The target is an anti-sigma factor antagonist from Alphaproteobacteria, and the sequence used here may be just one domain of the protein. The site is a mostly helical surface where hydrophobic side chains lie among polar and charged ones.

Target sequence: MDYTVHTAADGLRVTLSGRMTLIDHEKFRNVVDAIEKAEGTVCIFDLTKLEFVDSSGLGMFLIARDVALPKKMEIELFGAQESVKRILQIAKFQTLFRVTP

Starting binder, a 76-residue minibinder: SDFFEFFAEVFAKLLETIAKISGDLDEEEKEKVRNFIKEFKKAKTRGDRRKLLKDFANEVENEDIKILVLSAIFRQ

In silico complex, binder last:
């Protein structure tokens, strides 16, 4: 997968594209580091360009949540499409994250 | 090895979280999930972990958990 990070006064916006799988774990550590250092109260993952995520990718979002919660930063999962939307629903991510269309 | 250790960590965390929030798991099914997670974290080789995933996919009755376990197997 590829990612971009945009920092703002109110938080982060992280755009994810392509396929998010186990091979991306080192790239995702950079996203977690950005969350850990960020100011603000919201981190938005823009999933509109994300084509695929598997069980390991879902686990990476949970790691991001573990870093965000202690600093009172809410994680939003925005714009999930097709198969990504389905696996988020199967994992019940709507109960753990703010999930938006 | 780094990939396999990270995978075990994130997959165990995913299942622990789902078992906590799933209202349709009875106590027997929750115990199956907890036992799987315990053995999965202990496994030392990729082959042992793959065998544990396959055995658990056949044992677990909850369809959502089964889908997530099968997703993990097909990434191997």
């Amino acid at each position: 997968m590829d990612y971009t990070v945009h920092t703002a006064a109110d938080g982060l916006r992280v755009t994810l594209s392509g396929r998010m799988t186990l091979i991306d774990h080192e790239k995702f550590r950079n996203v977690v580091d950005a969350i850990e250092k960020a100011e603000g109260t919201v981190c938005i993952f823009d999933l509109t360009k994300l084509e695929f995520v598997d069980s390991s990718g879902l686990g990476m979002f949970l790691i991001a949540r573990d870093v965000a919660l202690p600093k009172k930063m809410e994680i939003e999962l925005f714009g999930a499409q097709e198969s990504v939307k389905r696996i988020l629903q199967i994992a019940k991510f709507q109960t753990l994250f703010r999930v938006t269309p | 090895s780094d990939f396999f250790e990270f995978f075990a960590e994130v997959f165990a965390k995913l299942l622990e979280t789902i078992a906590k929030i799933s209202g349709d798991l009875d106590e027997e099914e929750k115990e199956k999930v907890r036992n799987f997670i315990k053995e999965f974290k202990k496994a030392k080789t990729r082959g042992d972990r793959r065998k544990l995933l396959k055995d658990f996919a056949n044992e677990v009755e909850n369809e959502d958990i089964k889908i997530l376990v099968l997703s993990a197997i097909f990434r191997q």

The binder's first helix runs across the target's L22, H25, S55, G59, L62 and I63 and reaches toward K92 and L96. Its fourth helix lies against the target's I90, S55 and D54. Each step below alters the best design so far, called the incumbent, and is compared with it. All structures and binding effects described here are computed, and none has been measured.

What happens with V to L at position 10 of the binder? The change is predicted to impair binding. V10, on the first helix, rests against the target's S56, G59 and I63. Leucine reaches the same residues, but the binder's nearby F6 loses touch with the target's M60. Valine probably already fills the shallow space over the glycine, so a longer side chain may disturb its neighbor without adding anything.

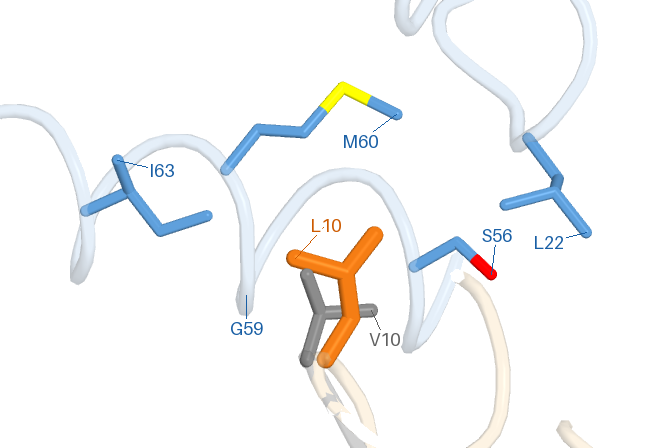
V to L at position 10 near the target's L22, S56, G59, M60 and I63, with the old side chain gray, the new one orange and target residues blue, as in all the close-ups. Here and below, any dashes link polar atoms that lie close in one sampled model; the text counts only contacts that most of the models share.

How does F to Q at position 6 fare? It ranks lower than the incumbent. The ring of F6 spans the target's L22, H25, M60 and I63, a largely hydrophobic patch, while glutamine keeps only H25. A flexible, polar side chain seems a poor substitute for a broad nonpolar face here.

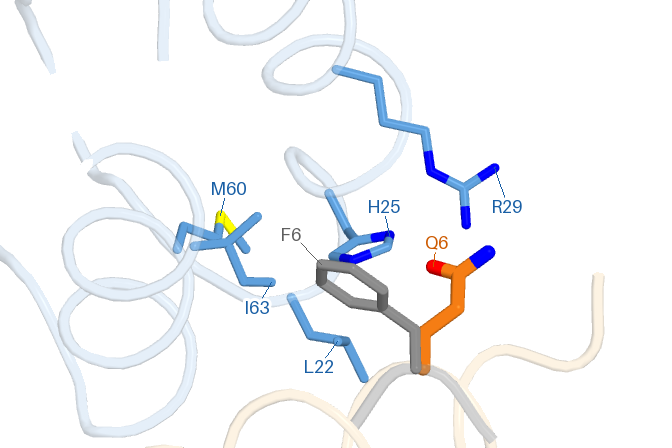
F to Q at position 6, with the target's L22, H25, R29, M60 and I63.

What about F to L at position 6 together with L to F at position 68? The pair is predicted to destabilize the complex severely, and the variant cannot be placed reliably on the target. In the incumbent, L68 on the fourth helix touches the target's I87 and I90 and has a backbone hydrogen bond to S55. Leucine at 6 may cover too little of its patch, or a ring at 68 may be too bulky. This step cannot separate the two.

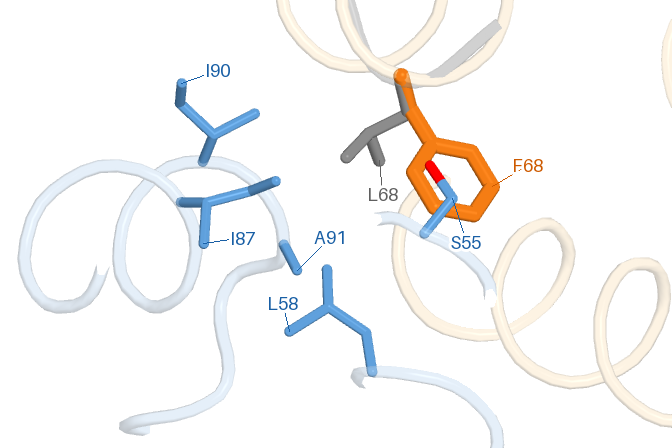
L to F at position 68, with the variant laid onto the earlier design's pose beside the target's S55, L58, I87, I90 and A91.

And F to N at position 6, on its own? The result is a large predicted loss, with no dependable bound structure to inspect. Asparagine is polar like glutamine but shorter, so it is presumably even less able to cover the target's L22, M60 and I63. All the replacements so far are consistent with this patch favoring a large, nonpolar ring.

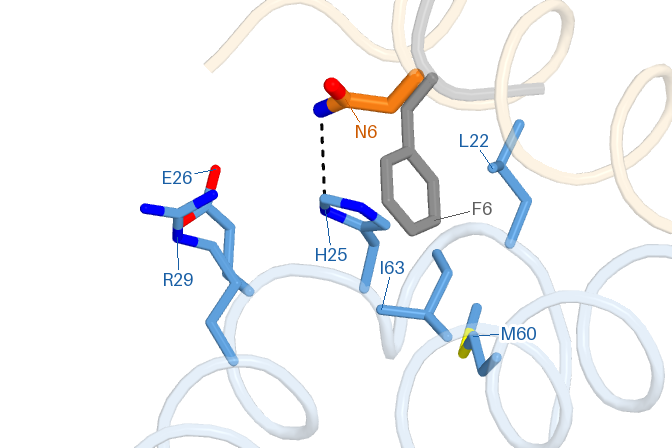
F to N at position 6, with the target's L22, H25, E26, R29, M60 and I63.

Does I to V at position 67 make a difference? Predicted binding is essentially unchanged, and the incumbent stays. On the fourth helix, both isoleucine and valine lean against the target's I90. The extra carbon of isoleucine appears to contribute little to that contact.

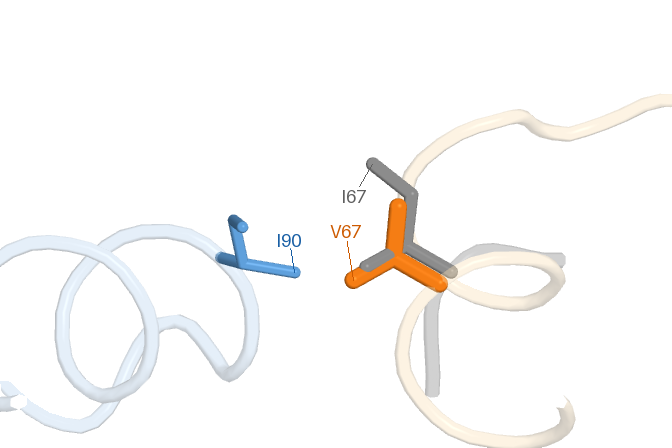
I to V at position 67, beside the target's I90.

What does R to S at position 75 do? It is predicted to improve binding, and this variant becomes the incumbent. R75, near the binder's C-terminus, lies against the target's F52 and D54, but its positive charge is also close to the target's R19. Serine gives up the F52 contact and forms a hydrogen bond with D54. Relief from charge repulsion and the new polar bond are both plausible sources of the gain.

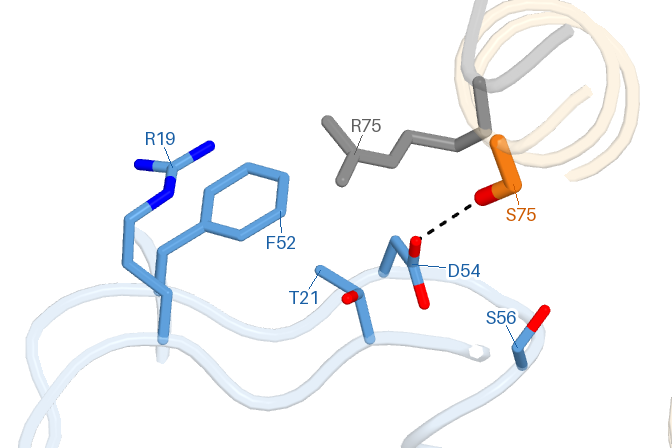
R to S at position 75, with the target's R19, T21, F52, D54 and S56.

How does the binder respond to F to D at position 7 with S to A at position 22? It ranks far lower, and its position on the target becomes uncertain. In the incumbent, F7 contacts the target's L22, while the binder's S22, at the far end of the same helix, only grazes the target's K92. Putting a charged aspartate against a leucine is the likelier culprit, although neither change is tested alone.

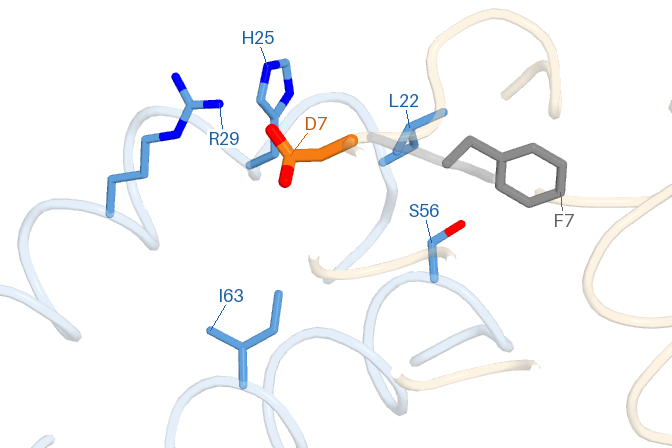
F to D at position 7, with the variant laid onto the earlier design's pose near the target's L22, H25, R29, S56 and I63.

What comes of A to G at position 72? The change is expected to reduce affinity. Alanine and glycine both make only marginal contact with the target's S55, so the contacts do not explain the result. Glycine generally weakens helices, and it may loosen the binder's fourth helix.

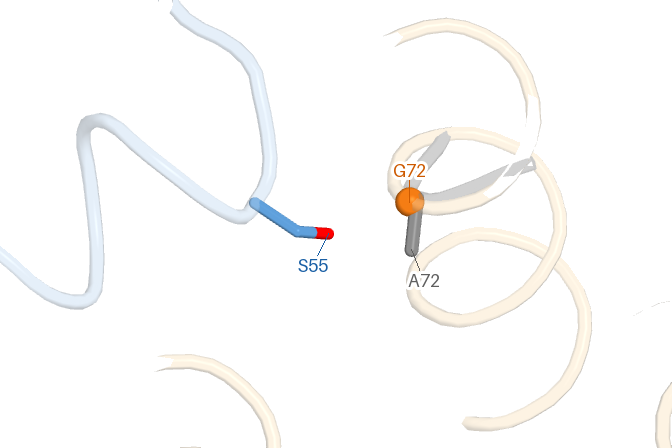
A to G at position 72, beside the target's S55.

What is the effect of D to W at position 64? A steep drop in binding is predicted, and no trustworthy arrangement of the complex emerges. D64, on the fourth helix, touches the target's I90 and forms a salt bridge with K92. Tryptophan removes the charge and adds a great deal of bulk, and this step alone cannot say which matters more.

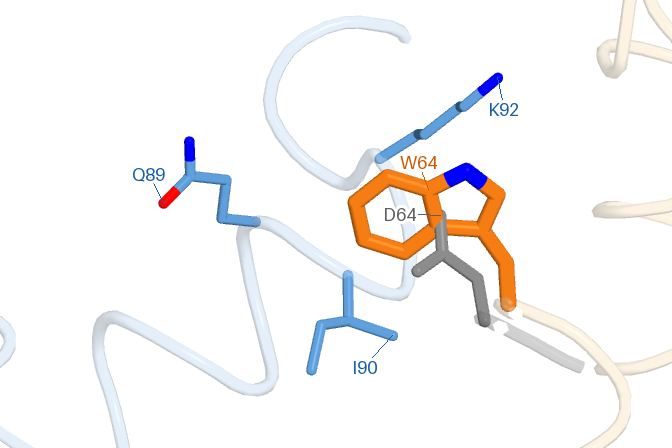
D to W at position 64, with the target's Q89, I90 and K92.

Where does L to V at position 14, paired with I to K at position 67, leave the design? It falls far below the incumbent in rank, with no clear bound orientation. L14 sits in the middle of the first helix's binding face, among the target's S55, L58, L62 and F93. Valine is shorter and may leave that hydrophobic pocket partly empty. Lysine at 67, meanwhile, brings a charge to a position that faces the target's I90. Either change could be responsible, or both.

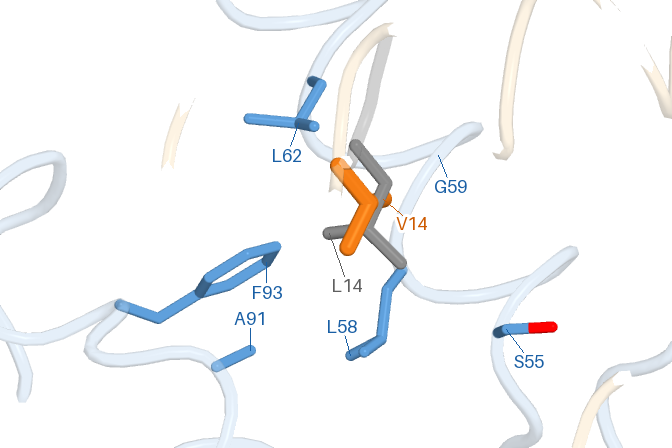
L to V at position 14, with the target's S55, L58, G59, L62, A91 and F93.

What follows from F to M at position 3 and E to F at position 9? Together they are predicted to stabilize the complex, and both pass into the new incumbent. F3 touches the target's L22, I23 and H25, and methionine keeps L22 and I23 while letting go of H25. E9 has no steady partner on the target, whereas F9 reaches I63. The binder's S75 also settles more closely against the target's D54. Extra hydrophobic cover over I63 is an appealing explanation, but the credit belongs to the pair.

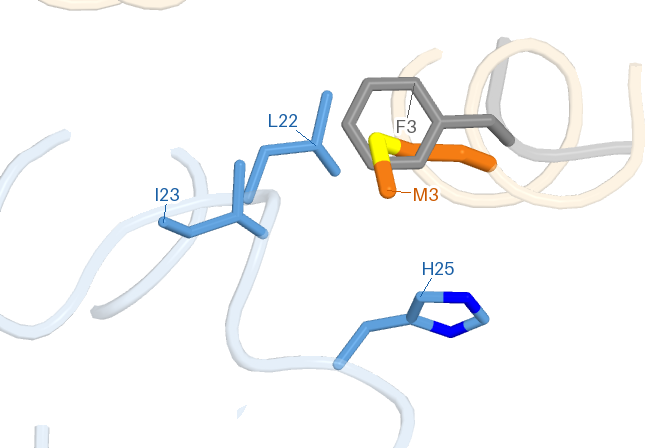
F to M at position 3, with the target's L22, I23 and H25.

How do I to Y at position 18 and L to M at position 53 work out? They bring a large predicted gain and are both carried forward. I18 contacts the target's A91, and tyrosine extends that contact to K92. An aromatic ring can lie along the nonpolar stem of a lysine while its hydroxyl remains comfortable near water. The binder's S22 now rests against K92 too, although its L68 loses the target's I87.

Position 53, on the binder's third helix, has no steady target contact as either leucine or methionine. That makes tyrosine the more obvious contributor, but an effect of methionine on the binder's own fold cannot be excluded.

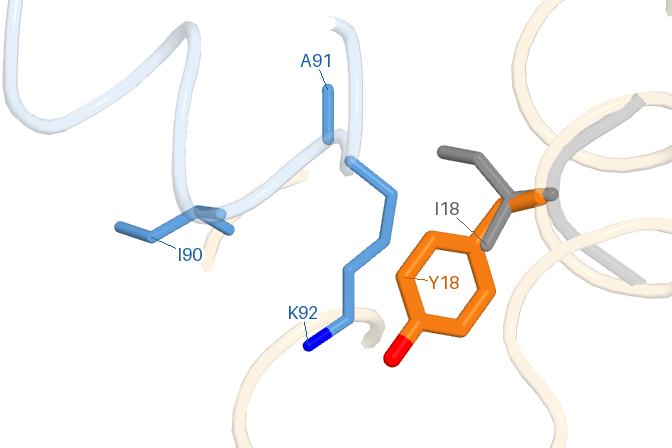
I to Y at position 18, with the target's I90, A91 and K92.

What if the change is D to N at position 64? The variant ranks about level with the incumbent, which is retained. Asparagine loses the salt bridge to the target's K92, but it still touches I90 and forms a hydrogen bond to that residue's backbone. The binder's I21 and D24 also lose their contact and salt bridge, respectively, with K92. The charge at 64 therefore looks dispensable, which points to bulk as the likelier problem with tryptophan.

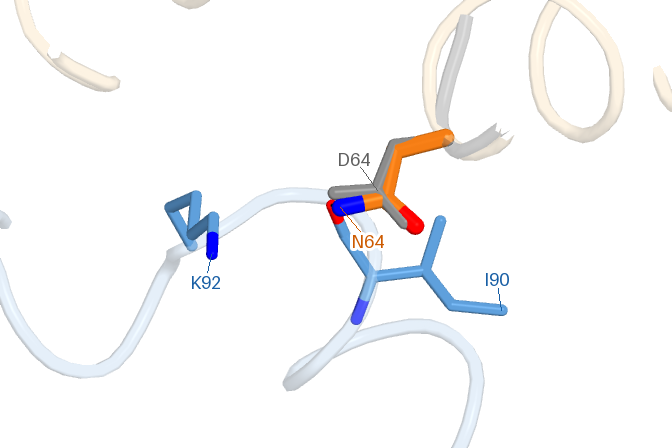
D to N at position 64, with the target's I90 and K92.

And if D to N at position 64 comes with I to L at position 65? There is no appreciable predicted gain or loss, so neither change is kept. N64 touches the target's I90, this time without the backbone hydrogen bond, and position 65 makes no steady target contact before or after. With neither that bond nor the salt bridge apparently required, a compact shape may be what counts at 64.

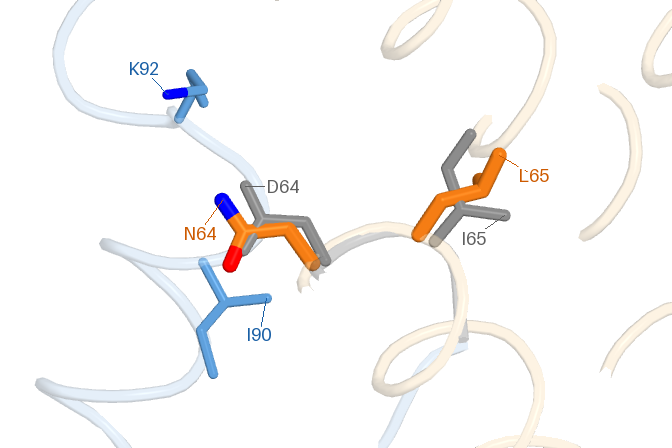
D to N at position 64 and I to L at position 65, with the target's I90 and K92.

What do K to S at position 13 and L to Y at position 68 produce? They are expected to reduce affinity sharply, and the modelled binding mode is too uncertain to read. In the incumbent, K13 lays its stem against the target's L62 and forms a salt bridge with D66, and serine is too short and uncharged to do the same. L68 fits against the target's I90 and A91. Both variants with a ring at 68 rank far lower, which suggests limited room, but each carries another change that could account for the loss.

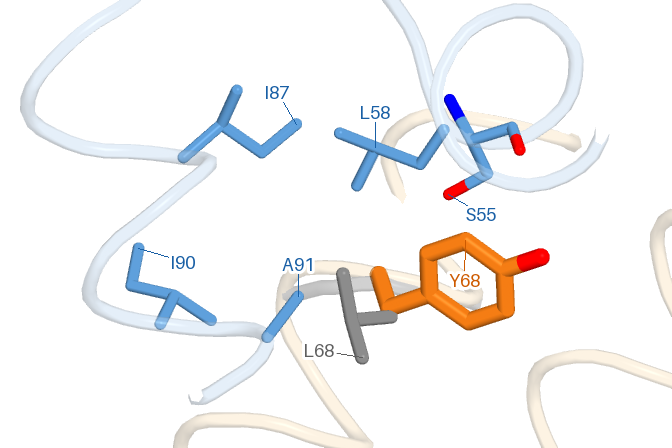
L to Y at position 68, with the variant laid onto the earlier design's pose beside the target's S55, L58, I87, I90 and A91.

How about K to H at position 32 alongside I to V at position 67? Predicted affinity holds about steady, and the incumbent remains. Position 32, on the binder's second helix, has no lasting contact with the target as either residue. V67 preserves the contact with the target's I90, just as it does when tried alone.

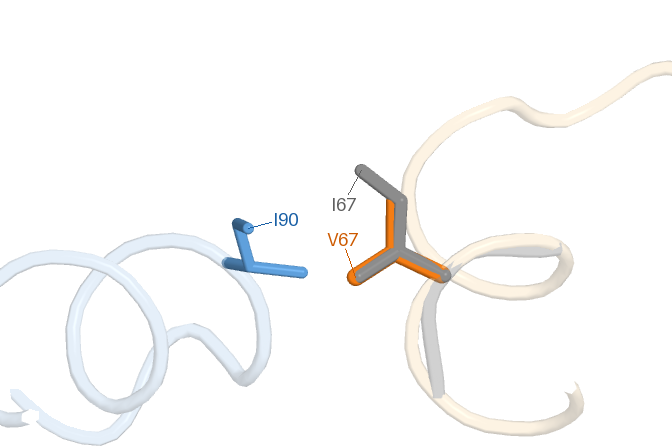
I to V at position 67, next to the target's I90.

Does D to S at position 26 shift the ranking? It makes little difference and is not adopted. This residue lies in a binder loop, and neither aspartate nor serine engages the target steadily. Exchanging one small polar side chain for another away from the interface would be expected to matter little.

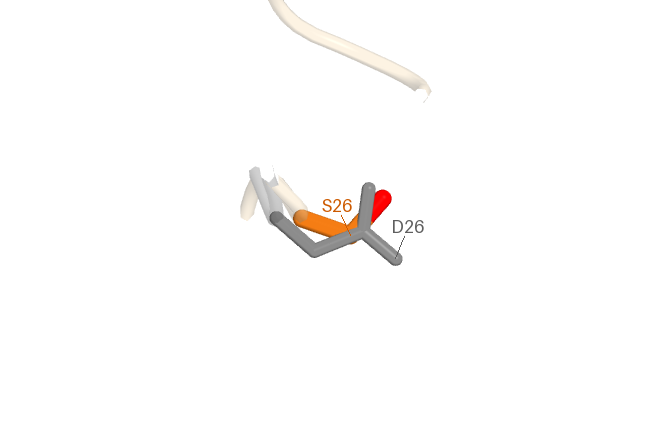
D to S at position 26, with no target residue close enough to be drawn.

What is the outcome of F to Y at position 11 with I to V at position 21? The combination is predicted to impair binding. Tyrosine keeps the contact that F11 makes with the target's S55. I21 sits against the target's K92 and L96, whereas the shorter valine only brushes K92, T95 and L96. New contacts appear from the binder's M3, F7 and K13 to the target's H25, S56 and I63, respectively, but evidently do not compensate. Looser packing at 21 is a reasonable explanation, though the added hydroxyl at 11 may also carry a cost.

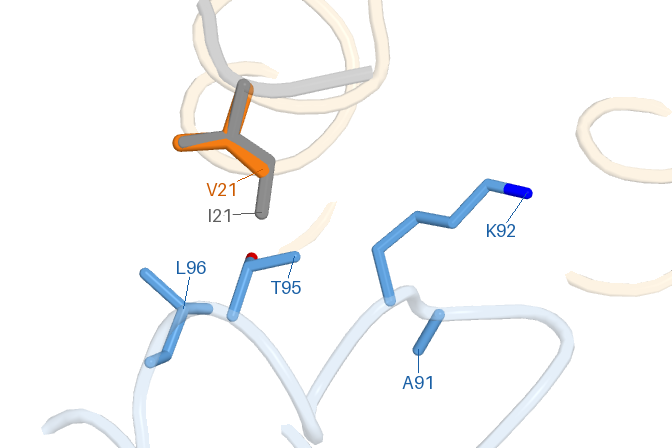
I to V at position 21, with the target's A91, K92, T95 and L96.

The best design overall is the incumbent formed when tyrosine enters at 18 and methionine at 53. It also carries R to S at position 75, F to M at position 3 and E to F at position 9. It ranks far higher than the starting binder, and its interface is predicted with confidence.

Final sequence: SDMFEFFAFVFAKLLETYAKISGDLDEEEKEKVRNFIKEFKKAKTRGDRRKLMKDFANEVENEDIKILVLSAIFSQ

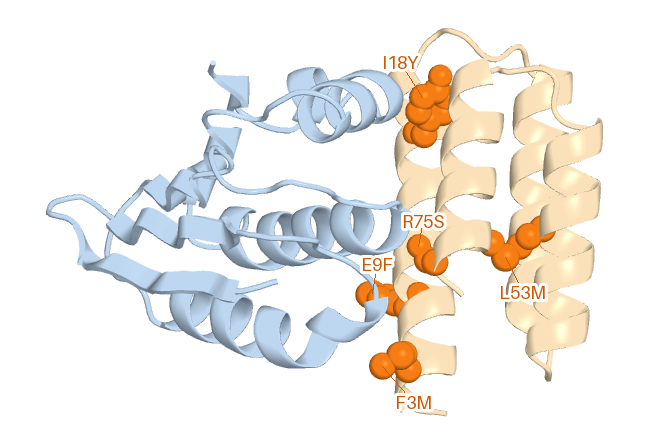
The whole final complex, with the target pale blue, the binder pale orange and the side chains that differ from the start shown as orange spheres.

For this target, the predictions favor a helix with a closely fitted hydrophobic face. The clearest preferences are a large ring at binder position 6, over the target's L22, M60 and I63, and a compact valine at 10, over G59. Evidence from paired changes also supports keeping F7, L14 and I21 as nonpolar contacts and K13 as a partner for the target's D66. Methionine at 3 with phenylalanine at 9, and tyrosine at 18 with methionine at 53, are favored as pairs, with the new rings reaching the target's I63 and K92.

On the fourth helix, the predictions favor serine at 75 beside the target's D54, a compact aspartate or asparagine at 64, and isoleucine or valine at 67, with leucine the safest choice at 68. They argue against polar side chains on the hydrophobic patch, a positive charge near the target's R19, glycine at 72, and extra bulk at 10, 64 and possibly 68.